Interviewer: The target is a Crinkler effector N-terminal domain-containing protein from Glomeraceae, and the binder is a 70-residue minibinder.

Target: MSNIAPTGALWCIIRENRSIFKITIGADNDLIDLRNVIKNVKPNYFANVDADELILWRTNVASNILRNKETAIEPYLNEKLEDPADTVGNTFQNVVGNNIRVIVGVPVTDFS

Starting design: SLFDKLSKKEQIKVLARQLMAYVKENKGSMSRKSAIDLVEFVYKANPDVFDGNELAKGQITYKVLRVLDQ

Predicted complex (target, then binder):
């Protein structure tokens, strides 16, 4: 694999509370690695959530749009990342700036 | 009371059900901001129940907004 990993700063948002955070990950890492990195950046928040329980969506949207909790996030939940063997490099291309590229969710609890 | 004898996990479920029922009954007159503010109010009013559980607050907010949008 590549010995020179491009710097991959990916901006993420948590679906449930709109908290925005940045991760660093290499293009040759897979989506399992991506889940582990996300969990480790927010270890208190995800303390009781296994990394493989995280739901990830790919997007490309200005952060100020999704930072606003009054904006519905559901229109942006249309490219779910389902294949754990995919690589970050194949999934995210032309990563520049601070647009949100990953939406992170936790399976919704049934309160009924 | 029965509520006080429940675990925190069960207490959170009771409060979430009450919030979703309230929003469902009032969705013609509630904004998304009002629903978000209501969840925040209940969270802050029940620190013994939530115990800083930001994930639970976020999940309740998400569910409440889905009820509002239906």
């Amino acid at each position: 694999m590549s010995n020179i990993a491009p710097t991959g700063a990916l901006w993420c948002i948590i679906r449930e509370n709109r908290s925005i955070f940045k991760i660093t990950i290499g293009a040759d890492n897979d989506l399992i690695d991506l889940r582990n990195v996300i969990k480790n950046v927010k270890p208190n928040y995800f303390a009781n959530v296994d990394a493989d329980e995280l739901i990830l969506w790919r997007t490309n949207v200005a952060s100020n749009i999704l930072r606003n909790k009054e904006t519905a996030i559901e229109p942006y939940l249309n490219e779910k990342l389902e294949d754990p063997a995919d690589t970050v490099g194949n999934t995210f291309q032309n990563v520049v700036g601070n647009n949100i590229r990953v939406i992170v969710g936790v399976p919704v609890t049934d309160f009924s | 009371s029965l509520f006080d004898k429940l675990s925190k996990k069960e207490q959170i479920k009771v409060l979430a059900r009450q919030l979703m029922a309230y929003v469902k009954e009032n969705k013609g007159s509630m904004s998304r901001k009002s629903a978000i503010d209501l969840v925040e109010f209940v969270y802050k009013a029940n620190p013994d129940v939530f115990d800083g559980n930001e994930l639970a607050k976020g999940q309740i907010t998400y569910k409440v907004l889905r009820v509002l949008d239906q």

How do they sit together?

Designer: Binder helices 1 and 3 surround Phe111 in the target's tail. Helix 3 also lies against target Tyr45 and Val106, while helix 2 meets the loop bearing Lys69 and Glu70. All structures and binding outcomes here are computed, not measured.

Interviewer: Is the K33H/Q59E/Y62N variant a better binder than the start?

Designer: No, it's predicted to be far poorer, with no reliable pose. Originally, Lys33 touches target Glu70, Gln59 hydrogen-bonds to target Pro107 and Thr109, and Tyr62 rests on target Arg15 and Val108. Any of these changes could be responsible.

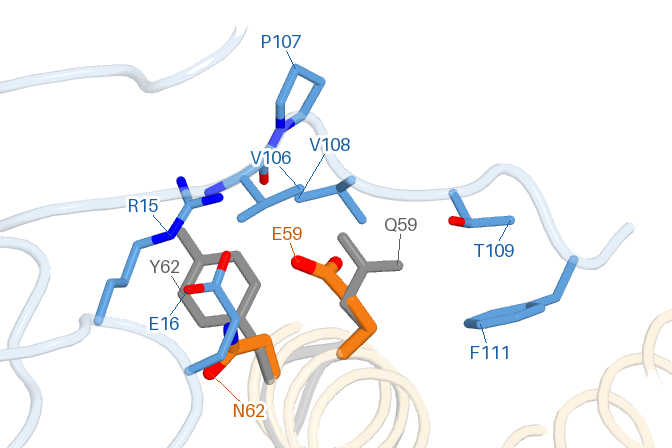
Q59E/Y62N overlaid on the earlier pose near target Arg15, Pro107 and Thr109, with old side chains gray, new ones orange and target residues blue. Each close-up shows one of several predicted models, with close polar atoms joined by dashes; the text follows the consensus of the predictions, so the two can differ.

Interviewer: Does E54D/K63R improve binding?

Designer: No, predicted binding is about level. Asp54 keeps the contact with target Tyr45, and Arg63 stays against target Val108 and Phe111. Both preserve charge, and the arginine's added hydrogen bond to the target's Thr109 backbone brings no evident benefit.

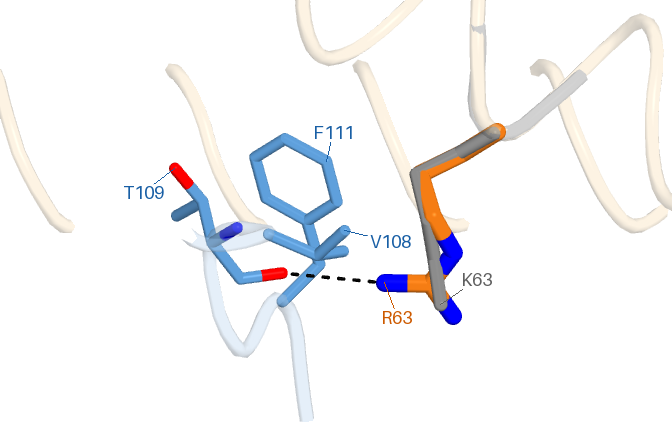
K63R beside target Val108, Thr109 and Phe111.

Interviewer: What would you expect from L55V/G58H?

Designer: Probably much weaker binding; the model finds no convincing placement. Leu55 normally lies against target Tyr45 and Val106, which valine may struggle to reach. Histidine also adds bulk where Gly58 just grazes target Glu16.

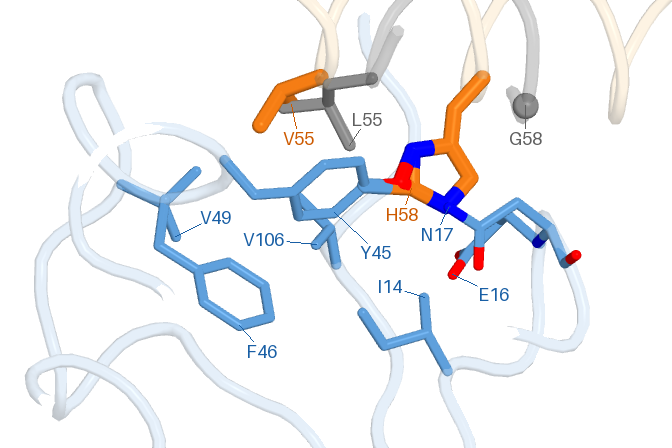
L55V/G58H near target Glu16, Tyr45 and Val106.

Interviewer: Does R17Q/E54Q strengthen or weaken binding?

Designer: It's predicted to weaken it. Gln17 hydrogen-bonds to the target's Phe111 backbone but lacks the arginine's contact with Ser112. Gln54 still touches target Tyr45. Either lost charge might matter.

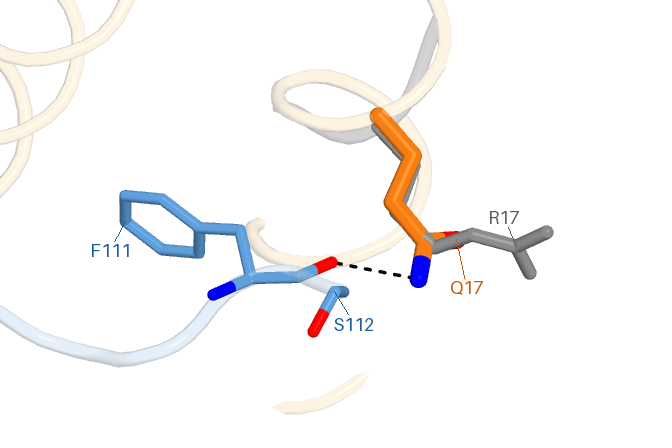
R17Q beside target Phe111 and Ser112.

Interviewer: Is I60V/K63A better than the best design so far?

Designer: Yes, it's predicted to be far better, and both changes carry forward. The smaller side chains still touch target Phe111, although position 63 lets go of Val108. Binder Gln59 trades its hydrogen bond to target Pro107 for contact with Val106. Less bulk may let the tail settle more comfortably.

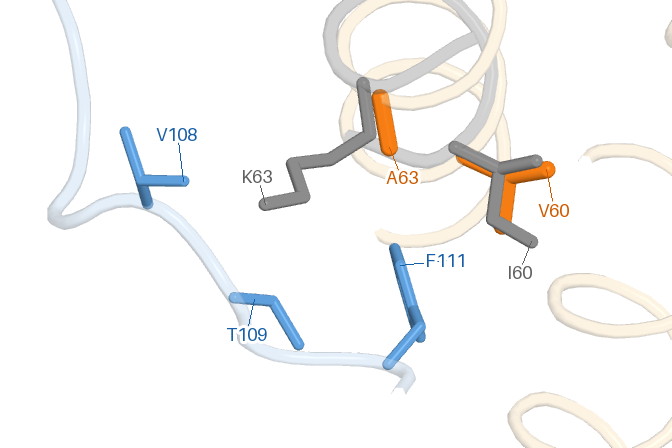
I60V/K63A near target Val108, Thr109 and Phe111.

Interviewer: Is E54W/L55Y an improvement?

Designer: No, a large predicted regression, without a dependable pose. Two big aromatics replace the glutamate and leucine lying against target Tyr45, and may overcrowd that patch.

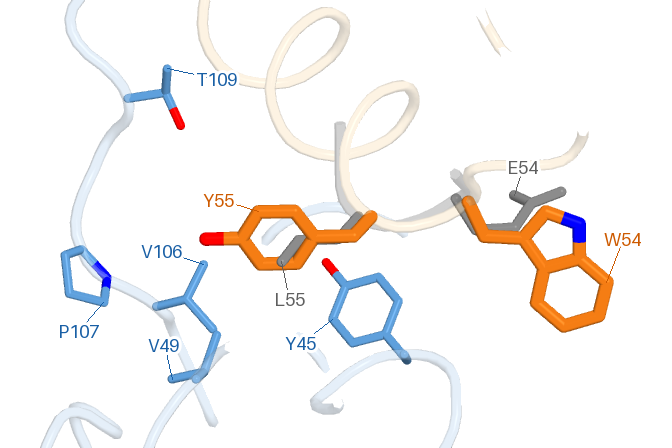
E54W/L55Y near target Tyr45, Val49 and Val106.

Interviewer: What should R17E/K33N do?

Designer: Probably weaken binding. Asn33 gains hydrogen bonds to target Glu70, but Glu17 loses the arginine's hydrogen bond to the target's Phe111 backbone and its contact with Ser112. An acid may be unwelcome near the target's negatively charged chain end.

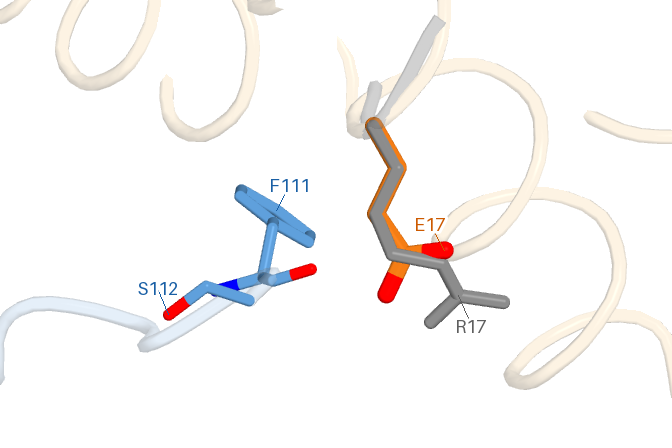
R17E beside target Phe111 and Ser112.

Interviewer: Which way does R32E/L55V move binding?

Designer: It's predicted to weaken it sharply, leaving the pose uncertain. Arg32 hydrogen-bonds to the target's Glu70 backbone, so the swap puts an acid beside an acid. Leu55, against target Tyr45 and Val106, is shortened again, making valine a suspect, though it never appears alone.

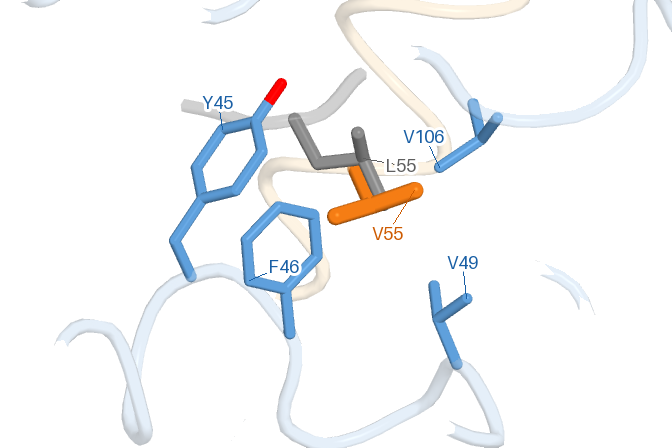
L55V near target Tyr45, Val49 and Val106.

Interviewer: Is K33S/A35V/T61Q a better binder?

Designer: Yes, it's predicted to be better, and becomes the best design so far. Where lysine merely touched target Glu70, Ser33 hydrogen-bonds to it through both backbone and side chain. Gln61 reaches the target's Glu16 backbone, where threonine had no lasting contact, and binder Tyr62 gains contact with target Glu74. Position 35 stays off the interface. The new polar contacts plausibly help, but I can't divide the credit.

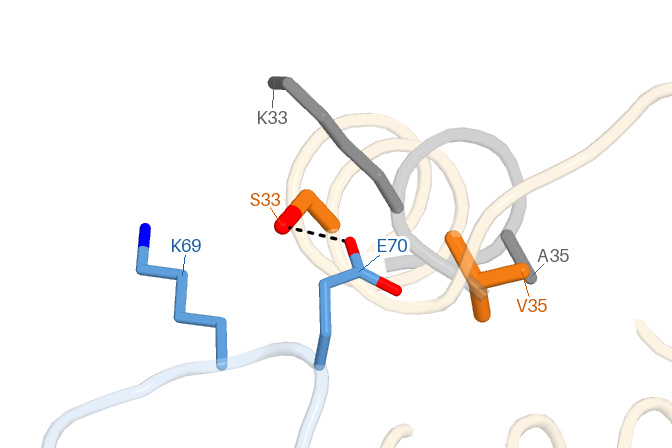
K33S/A35V near target Lys69 and Glu70.

Interviewer: Does R32I/R66G improve on that?

Designer: Yes, a predicted improvement, and both changes stay. Ile32 keeps contact with target Glu70 and Ala72 without placing a positive charge near target Arg18. Arg66 only brushed target Glu74 and Val108, and glycine makes no steady contact. Binder Asp69 also no longer sits close to target Glu74, so reduced repulsion may explain the gain.

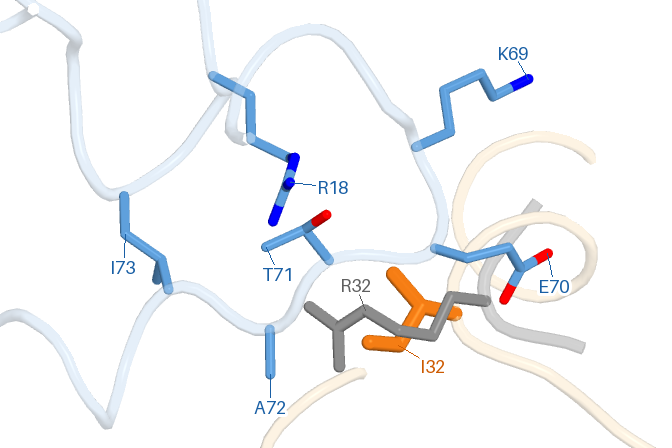
R32I near target Arg18, Glu70 and Ala72.

Interviewer: What do you expect of E54V/L55W?

Designer: Probably much weaker binding. Val54 still touches target Tyr45, and Trp55 adds Val49 to the leucine's partners. But binder Tyr62 loses its packing and hydrogen bond with target Glu74. The larger ring may shift helix 3.

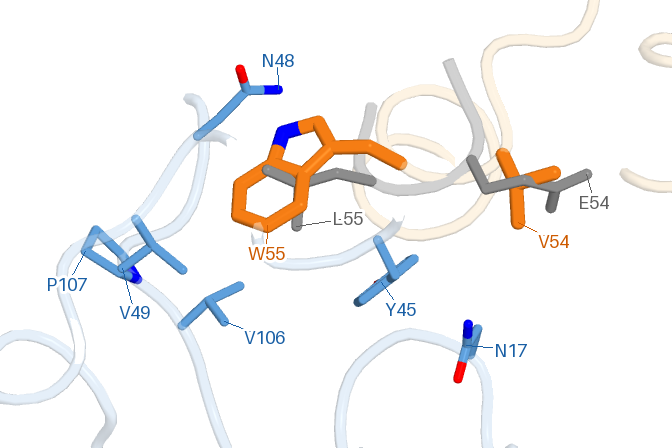
E54V/L55W near target Tyr45, Val49 and Val106.

Interviewer: Does K13F/R17F/Y62D strengthen or weaken binding?

Designer: It's predicted to weaken it greatly, with no trustworthy pose. Lys13 and Arg17 flank target Phe111, and phenylalanine cannot reproduce the arginine's hydrogen bonds to the tail. Asp62 also puts negative charge where tyrosine met target Glu16 and Glu74, which could repel it.

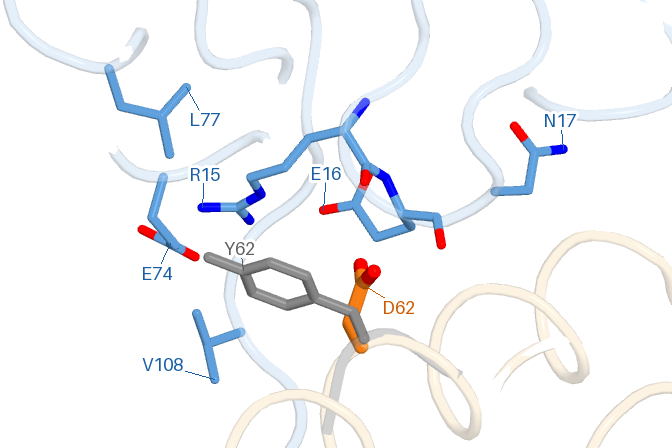
Y62D overlaid on the earlier pose near target Arg15, Glu16 and Glu74.

Interviewer: Does M20E/L55F beat the best design so far?

Designer: No, it's predicted to be poorer. Position 20 hardly reaches target Phe111 before or after. Phe55, like tryptophan, adds target Val49 while binder Tyr62 loses target Glu74, again suggesting that bulk here has a cost further along the helix.

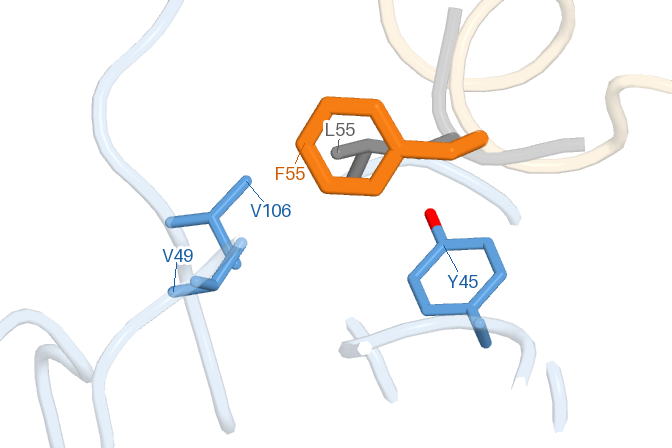
L55F near target Tyr45, Val49 and Val106.

Interviewer: Is A16K/Q59N an improvement?

Designer: No, a severe predicted regression, and the pose is unresolved. Ala16 sits against target Phe111, where lysine may not fit. Asparagine may be too short to keep Gln59's hydrogen bond to target Thr109.

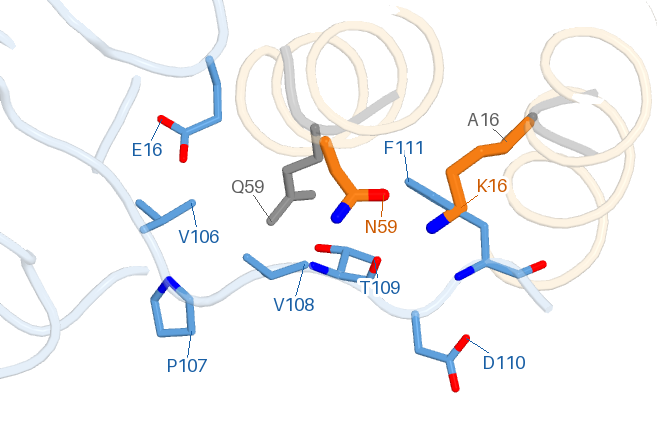
A16K/Q59N overlaid on the earlier pose near target Thr109 and Phe111.

Interviewer: What would A16G/I36V/V60M do?

Designer: Probably weaken binding greatly. Gly16 nearly loses target Phe111, though Met60 still touches it as valine did. Val36 falls away from target Lys69, and binder Asp37 loses its salt bridge to that lysine. Two patches seem to loosen together.

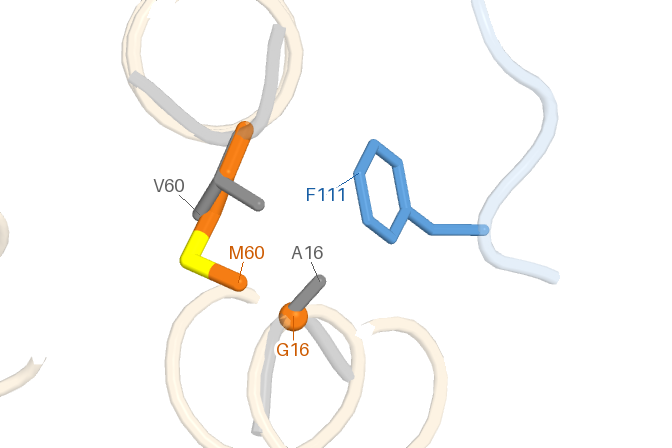
A16G/V60M around target Phe111.

Interviewer: Does A16M/Q59N strengthen or weaken binding?

Designer: It's predicted to weaken it greatly, again without a credible pose. Methionine is hydrophobic, but may crowd target Phe111 where alanine fitted. Since both this and the Lys16 variant shorten Gln59, losing its bond to target Thr109 could also explain both.

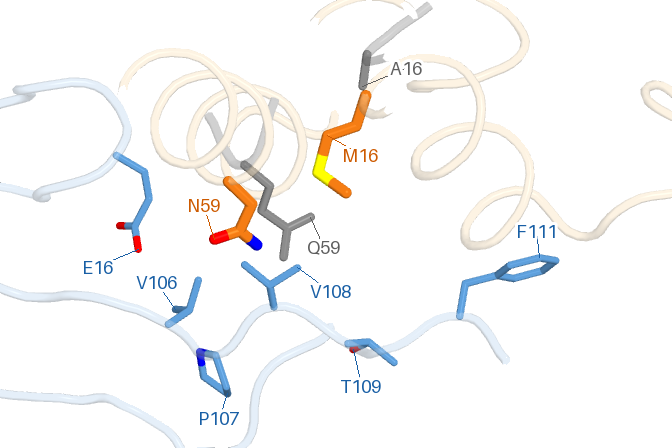
A16M/Q59N near target Thr109 and Phe111.

Interviewer: Which design is best overall?

Designer: The one carrying R32I/K33S/A35V/I60V/T61Q/K63A/R66G. It has a confidently modelled interface and is predicted to bind far better than the start.

Final design: SLFDKLSKKEQIKVLARQLMAYVKENKGSMSISSVIDLVEFVYKANPDVFDGNELAKGQVQYAVLGVLDQ

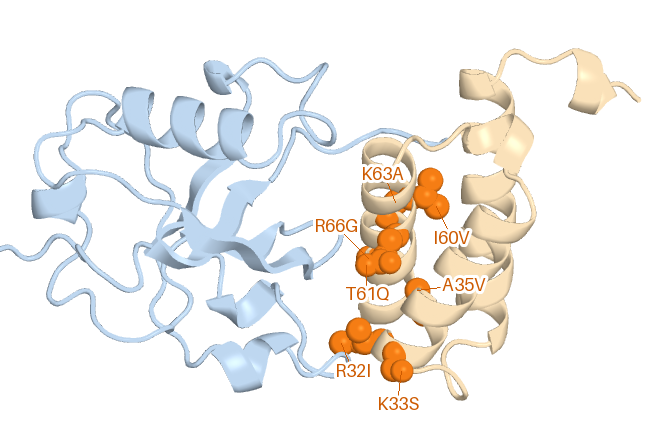
The final complex, with the target pale blue, the binder pale orange and side chains that differ from the start as orange spheres.

Interviewer: What does this target want from a binder?

Designer: The predictions favor compact hydrophobic side chains around target Phe111: binder Ala16, Val60 and Ala63, flanked by Lys13 and an Arg17 that hydrogen-bonds to the tail's backbone. On helix 3, they favor a midsized Leu55 against target Tyr45 and Val106, glutamines at 59 and 61 reaching target Thr109 and Glu16, and Tyr62 bonding to target Glu74. On helix 2, uncharged Ile32 and small, polar Ser33 suit target Glu70, while Ile36 and Asp37 hold target Lys69.

Most changes come in groups, so individual roles are inferred. Still, the predictions argue against aromatics or valine at binder position 55, resizing Ala16, shortening Gln59 or Ile36, replacing Arg17, and putting acids near the target's glutamates.